User: The target is RNA pyrophosphohydrolase: MIDNDGYRLNVGIVICNKKGQVLWAKRYGQYSWQFPQGGIHLTESPEEAMYRELFEELGLNKKDVRILTSTHYWLRYKLPKHLVRWNTDPVCIGQKQRWFLLELTCDDSNINVECTKAPEFDGWCWVSFWYPVRQVVSFKRDVYRQVMKEFFSFVSLIQKHLI

The starting minibinder is: GVELSKEDVEELARIGRANGKNPSPEDYMIVGKALALIIANKKGLSVEERRKLADKLVEKVLELAKTKPPEEVFEELRKIAAEN

A model of the two together, with the target as the first chain:
């Protein structure tokens, strides 16, 4: 769903473990890594979209995770002009995202990036908390930096066994 | 209500001062959310109950911050936890 300003409504997912690491996923058939993300359907809340994408992209169910926090506001990025499909109606010029921080509460073996017939990812690994900000494609980097700044304190609570 | 440990209060204060000694409204919002999560974990609250608690506690922390310095806001967190 694309809003009146040309932004596709989207959710992003940061999954952490008890060591404070975050799940980093390799796009299928590409040398490009990202956090799980996906579009919000017209009839979905952001949370509903998050759980749907969680299953579709990682094979994880609601019981496999615990929500720690979410951004409660939209974060936007524009696509580089050469990636915009100008002959569409409406034209999508970027994405507008709500972000969720989840703790993985199941064994790592429950993660299945090939759960569906058309997988988004073909690999995953745990990385240090700030690694994604340095590695993500440049046009997403400011959004990733903002997200990780907000989520850091909650991962700290996990590492300190306060939650 | 719940009783916050010394470690709970120390971490909440550290969260509030993550971006400097004078917390911004955004910093206090994060403190309120973190407090709700600590309470929810201790009480075993549902996701919906935690969400409602987070909204309430963010508002309460922001209101305290209007008239109190950070040290006093952080000292009040035990009282807030005991009341919820």
């Amino acid at each position: 769903m694309i809003d009146n300003d040309g932004y596709r409504l989207n959710v992003g997912i940061v999954i952490c473990n008890k060591k404070g690491q975050v799940l980093w996923a390799k796009r299928y058939g590409q040398y490009s890594w990202q956090f799980p993300q996906g579009g919000i359907h017209l009839t979905e809340s952001p949370e509903e979209a998050m759980y749907r994408e969680l299953f579709e992209e990682l094979g994880l169910n609601k019981k496999d995770v615990r929500i720690l926090t979410s951004t409660h506001y939209w974060l936007r990025y524009k696509l580089p002009k050469h990636l915009v499909r100008w002959n569409t109606d409406p034209v999508c010029i970027g994405q507008k995202q709500r972000w969720f921080l989840l703790e993985l509460t199941c064994d790592d073996s429950n993660i299945n990036v090939e759960c569906t017939k058309a997988p988004e990812f073909d690999g995953w690994c745990w990385v240090s908390f700030w690694y994604p900000v340095r590695q993500v494609v440049s046009f997403k980097r400011d959004v990733y930096r903002q997200v990780m700044k907000e989520f850091f304190s909650f991962v700290s609570l996990i590492q300190k066994h306060l939650i | 209500g719940v009783e916050l440990s010394k470690e709970d209060v120390e971490e909440l204060a550290r969260i509030g001062r993550a971006n400097g000694k004078n917390p911004s409204p955004e910093d206090y919002m994060i403190v309120g959310k973190a407090l709700a999560l600590i309470i929810a974990n201790k009480k075993g609250l549902s996701v919906e109950e935690r969400r409602k608690l987070a909204d309430k506690l963010v508002e309460k922390v922001l209101e305290l911050a209007k008239t109190k310095p950070p040290e006093e806001v952080f000292e009040e967190l035990r009282k807030i936890a005991a009341e919820n």

Where does it sit?

Advisor: Its first two helices lie against the target's C-terminal helix and tail, around F154, L157, L162 and I163. Its third helix reaches target I67, on a strand, and E47. All structures and outcomes here are computed predictions, untested by experiment. Each variant builds on the current lead, and only improvements carry forward.

User: Relative to the start, is the R50Q, V61I variant a tighter or looser binder?

Advisor: Predicted tighter, so it becomes the lead. Position 50, in helix 3, switches its hydrogen bond from the backbone of target I67 to that of L68. Binder I30 and A34 gain packing against target E150 and F154, respectively. Position 61 makes no lasting contact, but neither replacement is assessed alone.

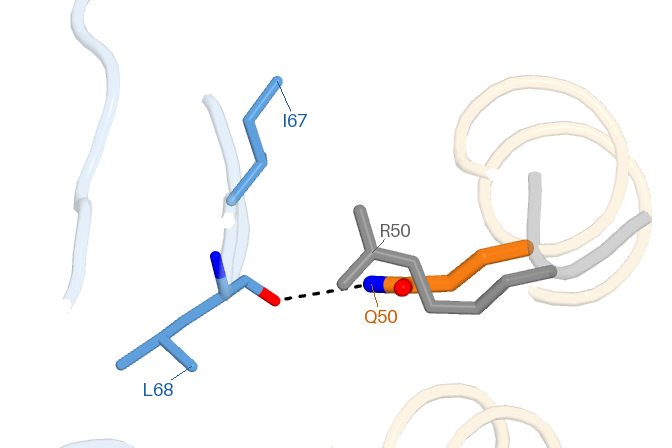
R50Q near target I67 and L68, with the old side chain gray, the new orange and target residues blue. Each close-up shows one of several predicted models, with close polar atoms joined by dashes; the text goes by what most predictions agree on, which may be fewer bonds.

User: Does L37Y with Q50Y reduce binding?

Advisor: Yes, sharply, in the prediction. No reliable placement emerges. In the lead, binder L37 nestles against target L68, F154 and I163; tyrosine may fit poorly there or disrupt position 50's hydrogen bond.

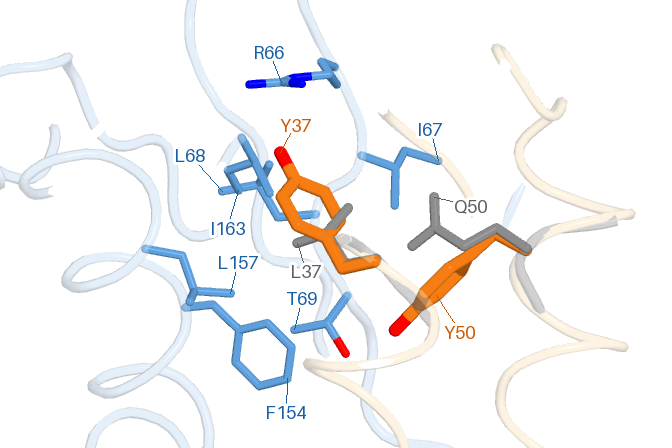
L37Y and Q50Y overlaid on the earlier pose, near target L68, F154 and I163.

User: Is I15H with N41Y expected to enhance or reduce affinity?

Advisor: Expected to reduce it. In helix 1, histidine keeps isoleucine's contact with target S153 but loses L157. In helix 2, tyrosine rests against target R66 without asparagine's hydrogen bond. Either loss could outweigh the packing gained elsewhere.

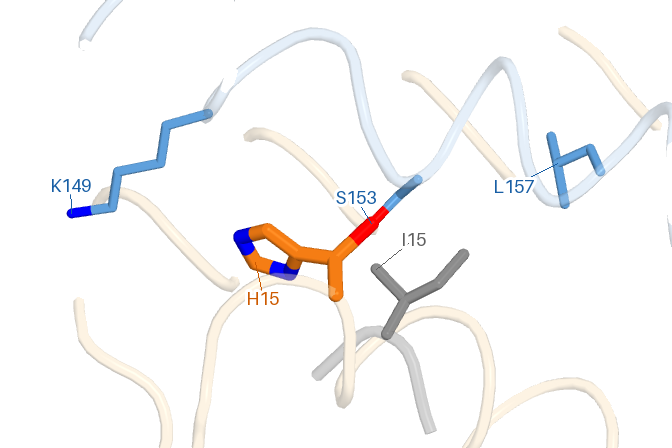
I15H beside target S153 and L157.

User: Does A18T with I30K reduce the binder's affinity?

Advisor: Yes, predicted affinity falls steeply. Binder loop position 18 has no steady contact either way. K30 hydrogen-bonds to target K149's backbone, but binder positions 30 and 34 both lose target F154, suggesting that this ring needs nonpolar cover.

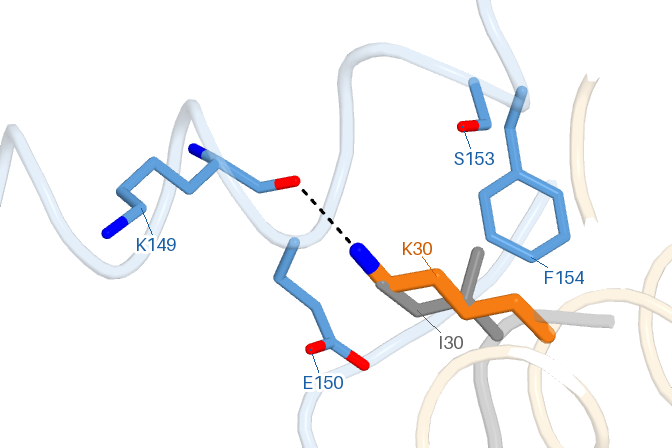
I30K beside target K149, E150 and F154.

User: Against the current lead, is E26D tighter or looser?

Advisor: Tighter in the model, and it is kept. Glutamate at this helix 2 position has no stable partner, whereas aspartate hydrogen-bonds to target Y73. The shorter side chain probably places the same charge better, although binder E11 loses its bond to target S156.

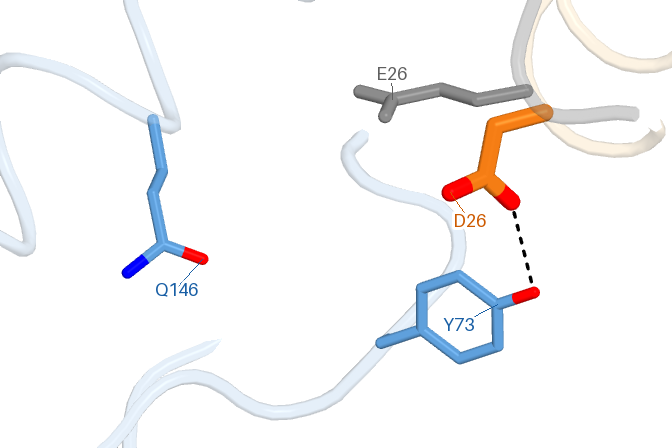
E26D near target Y73 and Q146.

User: Does L37F with R51H reduce binding?

Advisor: Yes, predicted binding drops greatly, and the binder's placement is uncertain. Possible causes are the bulkier side chain at 37 and the removal of binder R51's salt bridge to target E47.

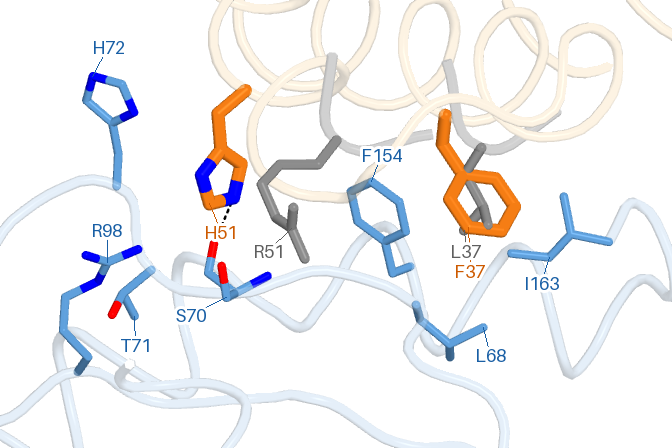
L37F and R51H, shown with target L68, H72 and F154.

User: Should D8Q with V47S be affinity-enhancing or affinity-reducing?

Advisor: Expected to be enhancing, so both join the lead. Binder D8 only grazes target L162, while the longer glutamine packs against it and hydrogen-bonds to its backbone. Binder position 47 trades packing against target I67 for a hydrogen bond to target E47. Either could supply the gain.

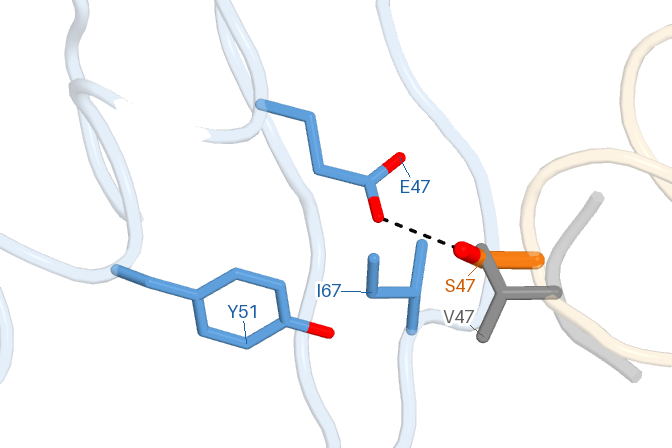
V47S near target E47, Y51 and I67.

User: Does I30L with L37F lower affinity?

Advisor: Yes, computed affinity is lower. Binder F37 keeps leucine's partners and adds target L157, but L30 loses target F154, and binder S47 loses its hydrogen bond. The ring's extra reach apparently does not compensate.

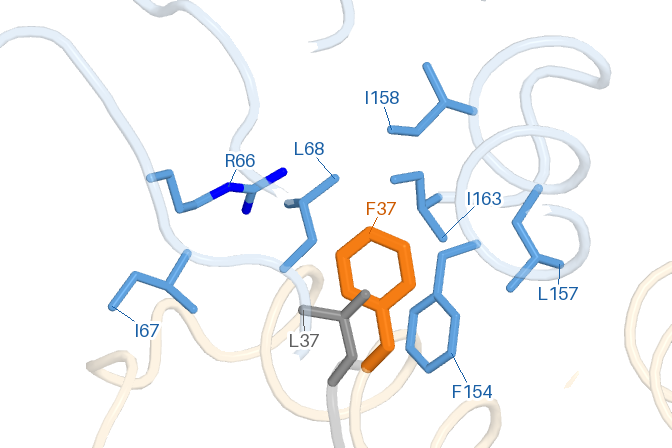
L37F among target L68, F154, L157 and I163.

User: Is the Q8L, L37M variant tighter or looser than the current lead?

Advisor: Predicted to be much looser. Binder L8 lies against target L157 and L162, but its side chain cannot hydrogen-bond. M37 retains the old partners, yet the binder shifts, separating its I15 from target S153 and its M29 from target H72.

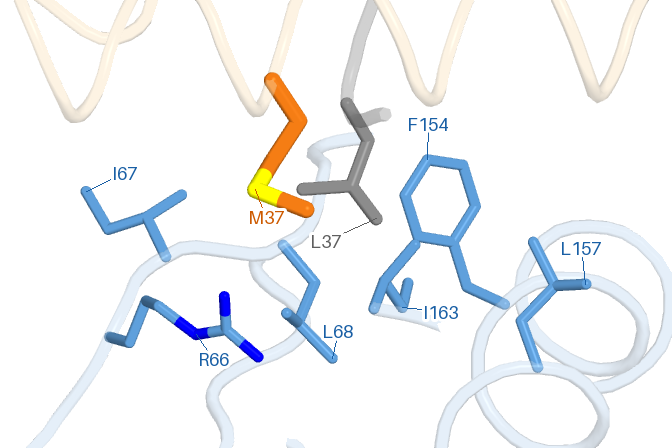
L37M among target L68, F154 and I163.

User: Does E11L with Q50R reduce binding?

Advisor: Yes, the predicted loss is large. Leucine reaches target L157 but gives up glutamate's salt bridge to target K160. Arginine merely brushes the target strand where glutamine bonds to L68. Both polar links plausibly matter.

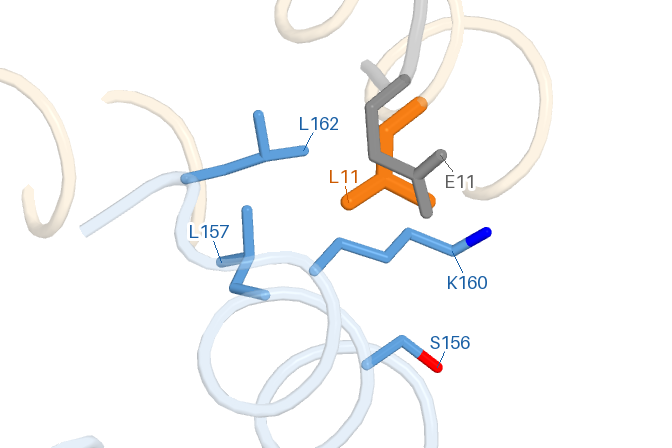
E11L near target L157, K160 and L162.

User: Is E7V expected to enhance or reduce affinity?

Advisor: Expected to do neither, so the lead stands. Valine in helix 1 packs against target L162, which glutamate hardly reaches, but that contact seems to add little.

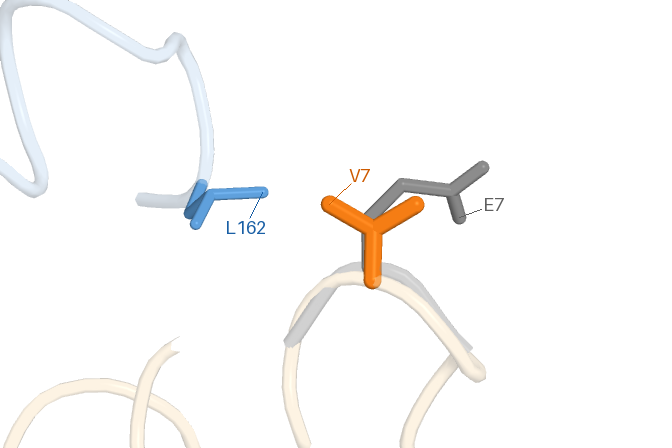
E7V beside target L162.

User: Does Q8V with A34F reduce affinity?

Advisor: Yes, greatly, in the model. Valine forfeits the backbone bond to target L162. Binder position 34 extends its contacts from target F154 to S153 and L157, while binder E11 loses packing. The ring may wedge the helices apart.

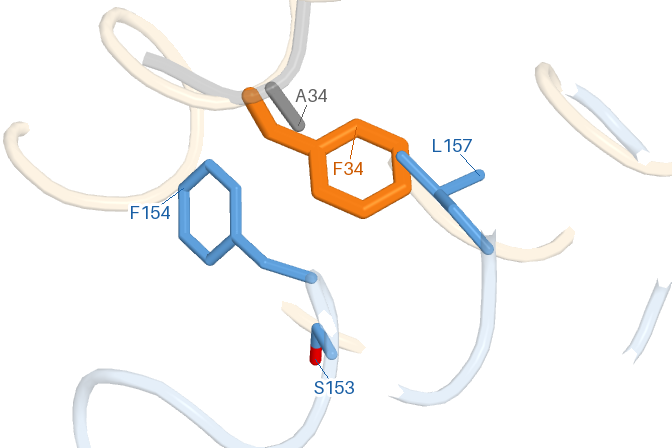
A34F against target S153, F154 and L157.

User: Is Q8D with L37K tighter or looser than the current lead?

Advisor: Predicted far looser, with no dependable placement. Lysine would bring charge into the hydrophobic patch around target F154, and aspartate probably surrenders the bond to target L162, though no contacts confirm this.

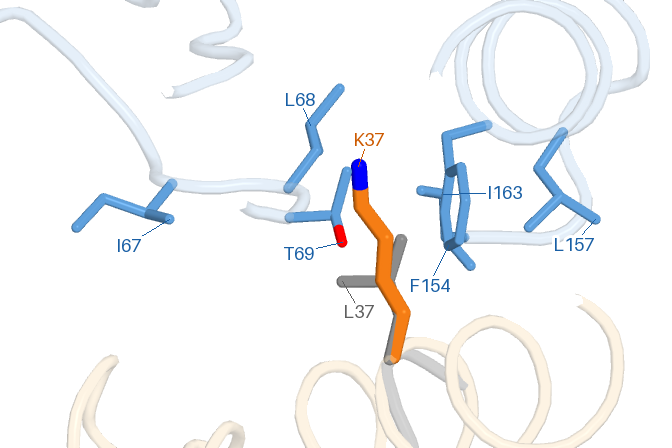
L37K overlaid on the earlier pose, near target L68, F154 and I163.

User: Does R14L with A34V reduce binding?

Advisor: Yes, modelled binding falls sharply. R14L removes a positive charge near target K160 but leaves no steady contact. Binder V34 adds target L157, while binder I30 loses target F154 and K33 loses target H72. Even modest bulk at 34 may displace its neighbours.

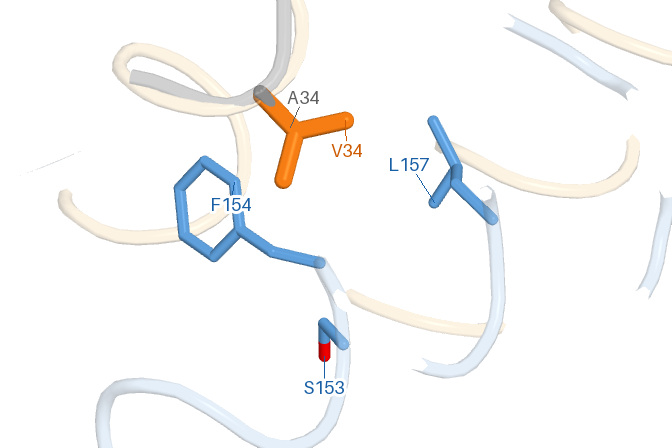
A34V beside target F154 and L157.

User: Should E11S with M29F enhance or reduce affinity?

Advisor: It is expected to reduce it. Phenylalanine keeps methionine's contact with target H72, but the short, neutral serine loses the salt bridge to target K160. Binder K33 also loses target H72 and its bridge to E150, so lost charge pairing may be responsible.

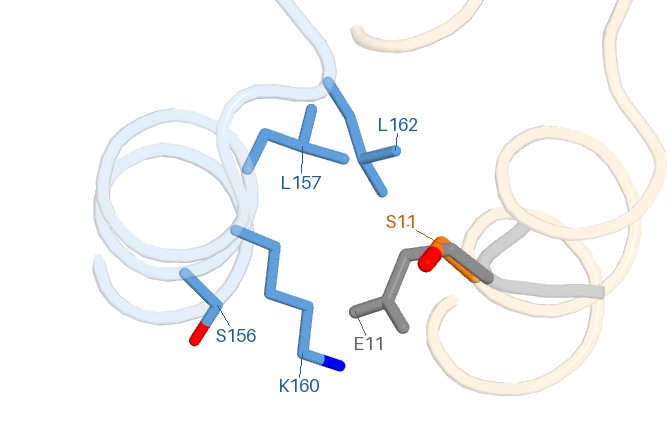
E11S near target K160 and L162.

User: Does Q8I with K33I lower affinity?

Advisor: Yes, a large drop is predicted. Binder I8 only skims target L162. In helix 2, I33 still meets target F154 but lacks lysine's salt bridge to E150, backbone bond to S70 and packing against H72. A nonpolar side chain seems unable to serve this polar rim.

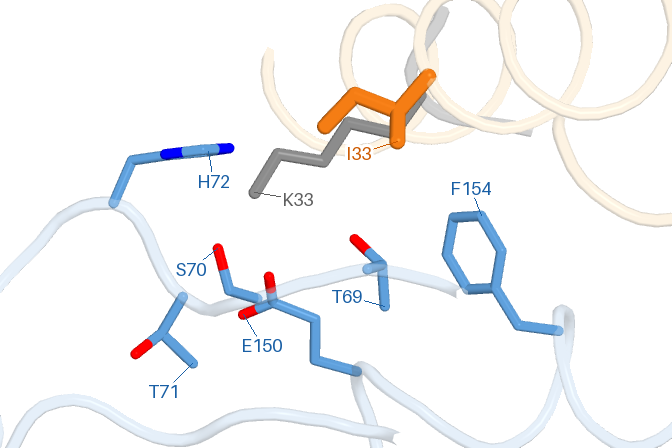
K33I near target S70, H72, E150 and F154.

User: Is I15V tighter or looser than the current lead?

Advisor: Neither; predicted affinity is about equal, and I15 stays. Both side chains touch target S153, so isoleucine's extra carbon appears dispensable.

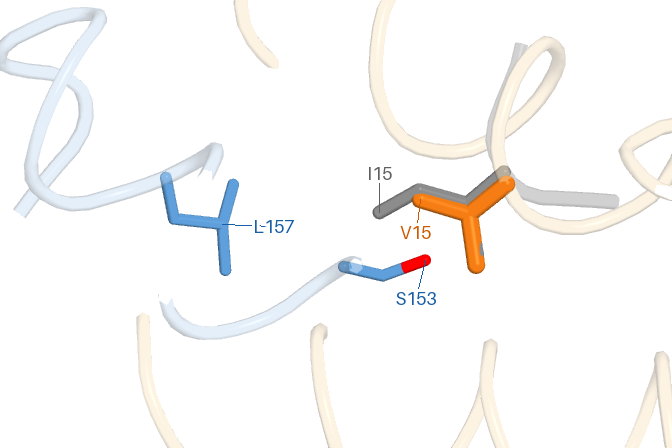
I15V beside target S153 and L157.

User: Which design is best overall?

Advisor: The one carrying D8Q, E26D, V47S, R50Q and V61I, predicted to bind far better than the start, with a confidently modelled interface: GVELSKEQVEELARIGRANGKNPSPDDYMIVGKALALIIANKKGLSSEEQRKLADKLVEKILELAKTKPPEEVFEELRKIAAEN

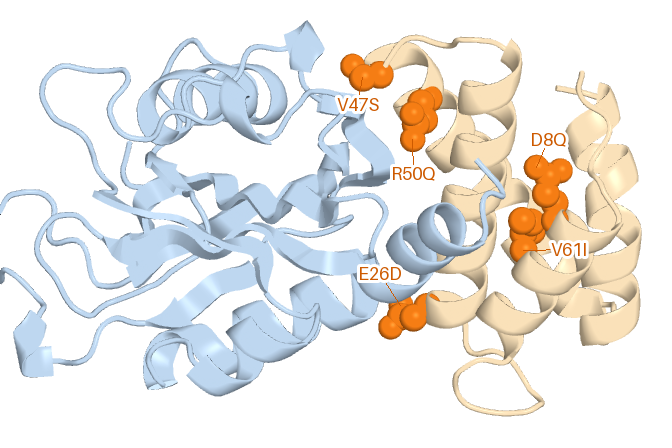
The final complex, with the target pale blue, the binder pale orange and side chains differing from the start as orange spheres.

User: What does this target want from a binder?

Advisor: The predictions favor a closely fitted nonpolar centre on binder helix 2: I30, a small A34 and L37 over target F154, with L37 also meeting L68 and I163.

Around it, they favor polar side chains of suitable length. Binder Q8 and Q50 bond to the target backbone at L162 and L68, while N41 and S47 bond to target R66 and E47. Binder E11, K33 and R51 pair with target K160, E150 and E47, respectively. Aspartate is preferred at binder position 26, although its bond to target Y73 is not among the final contacts. Binder positions 7 and 15 tolerate valine.

They disfavor extra bulk at binder 34, rings at 37, charge in the centre and nonpolar replacements at 8, 11 or 33. These warnings all come from paired replacements, so each position's share remains an inference.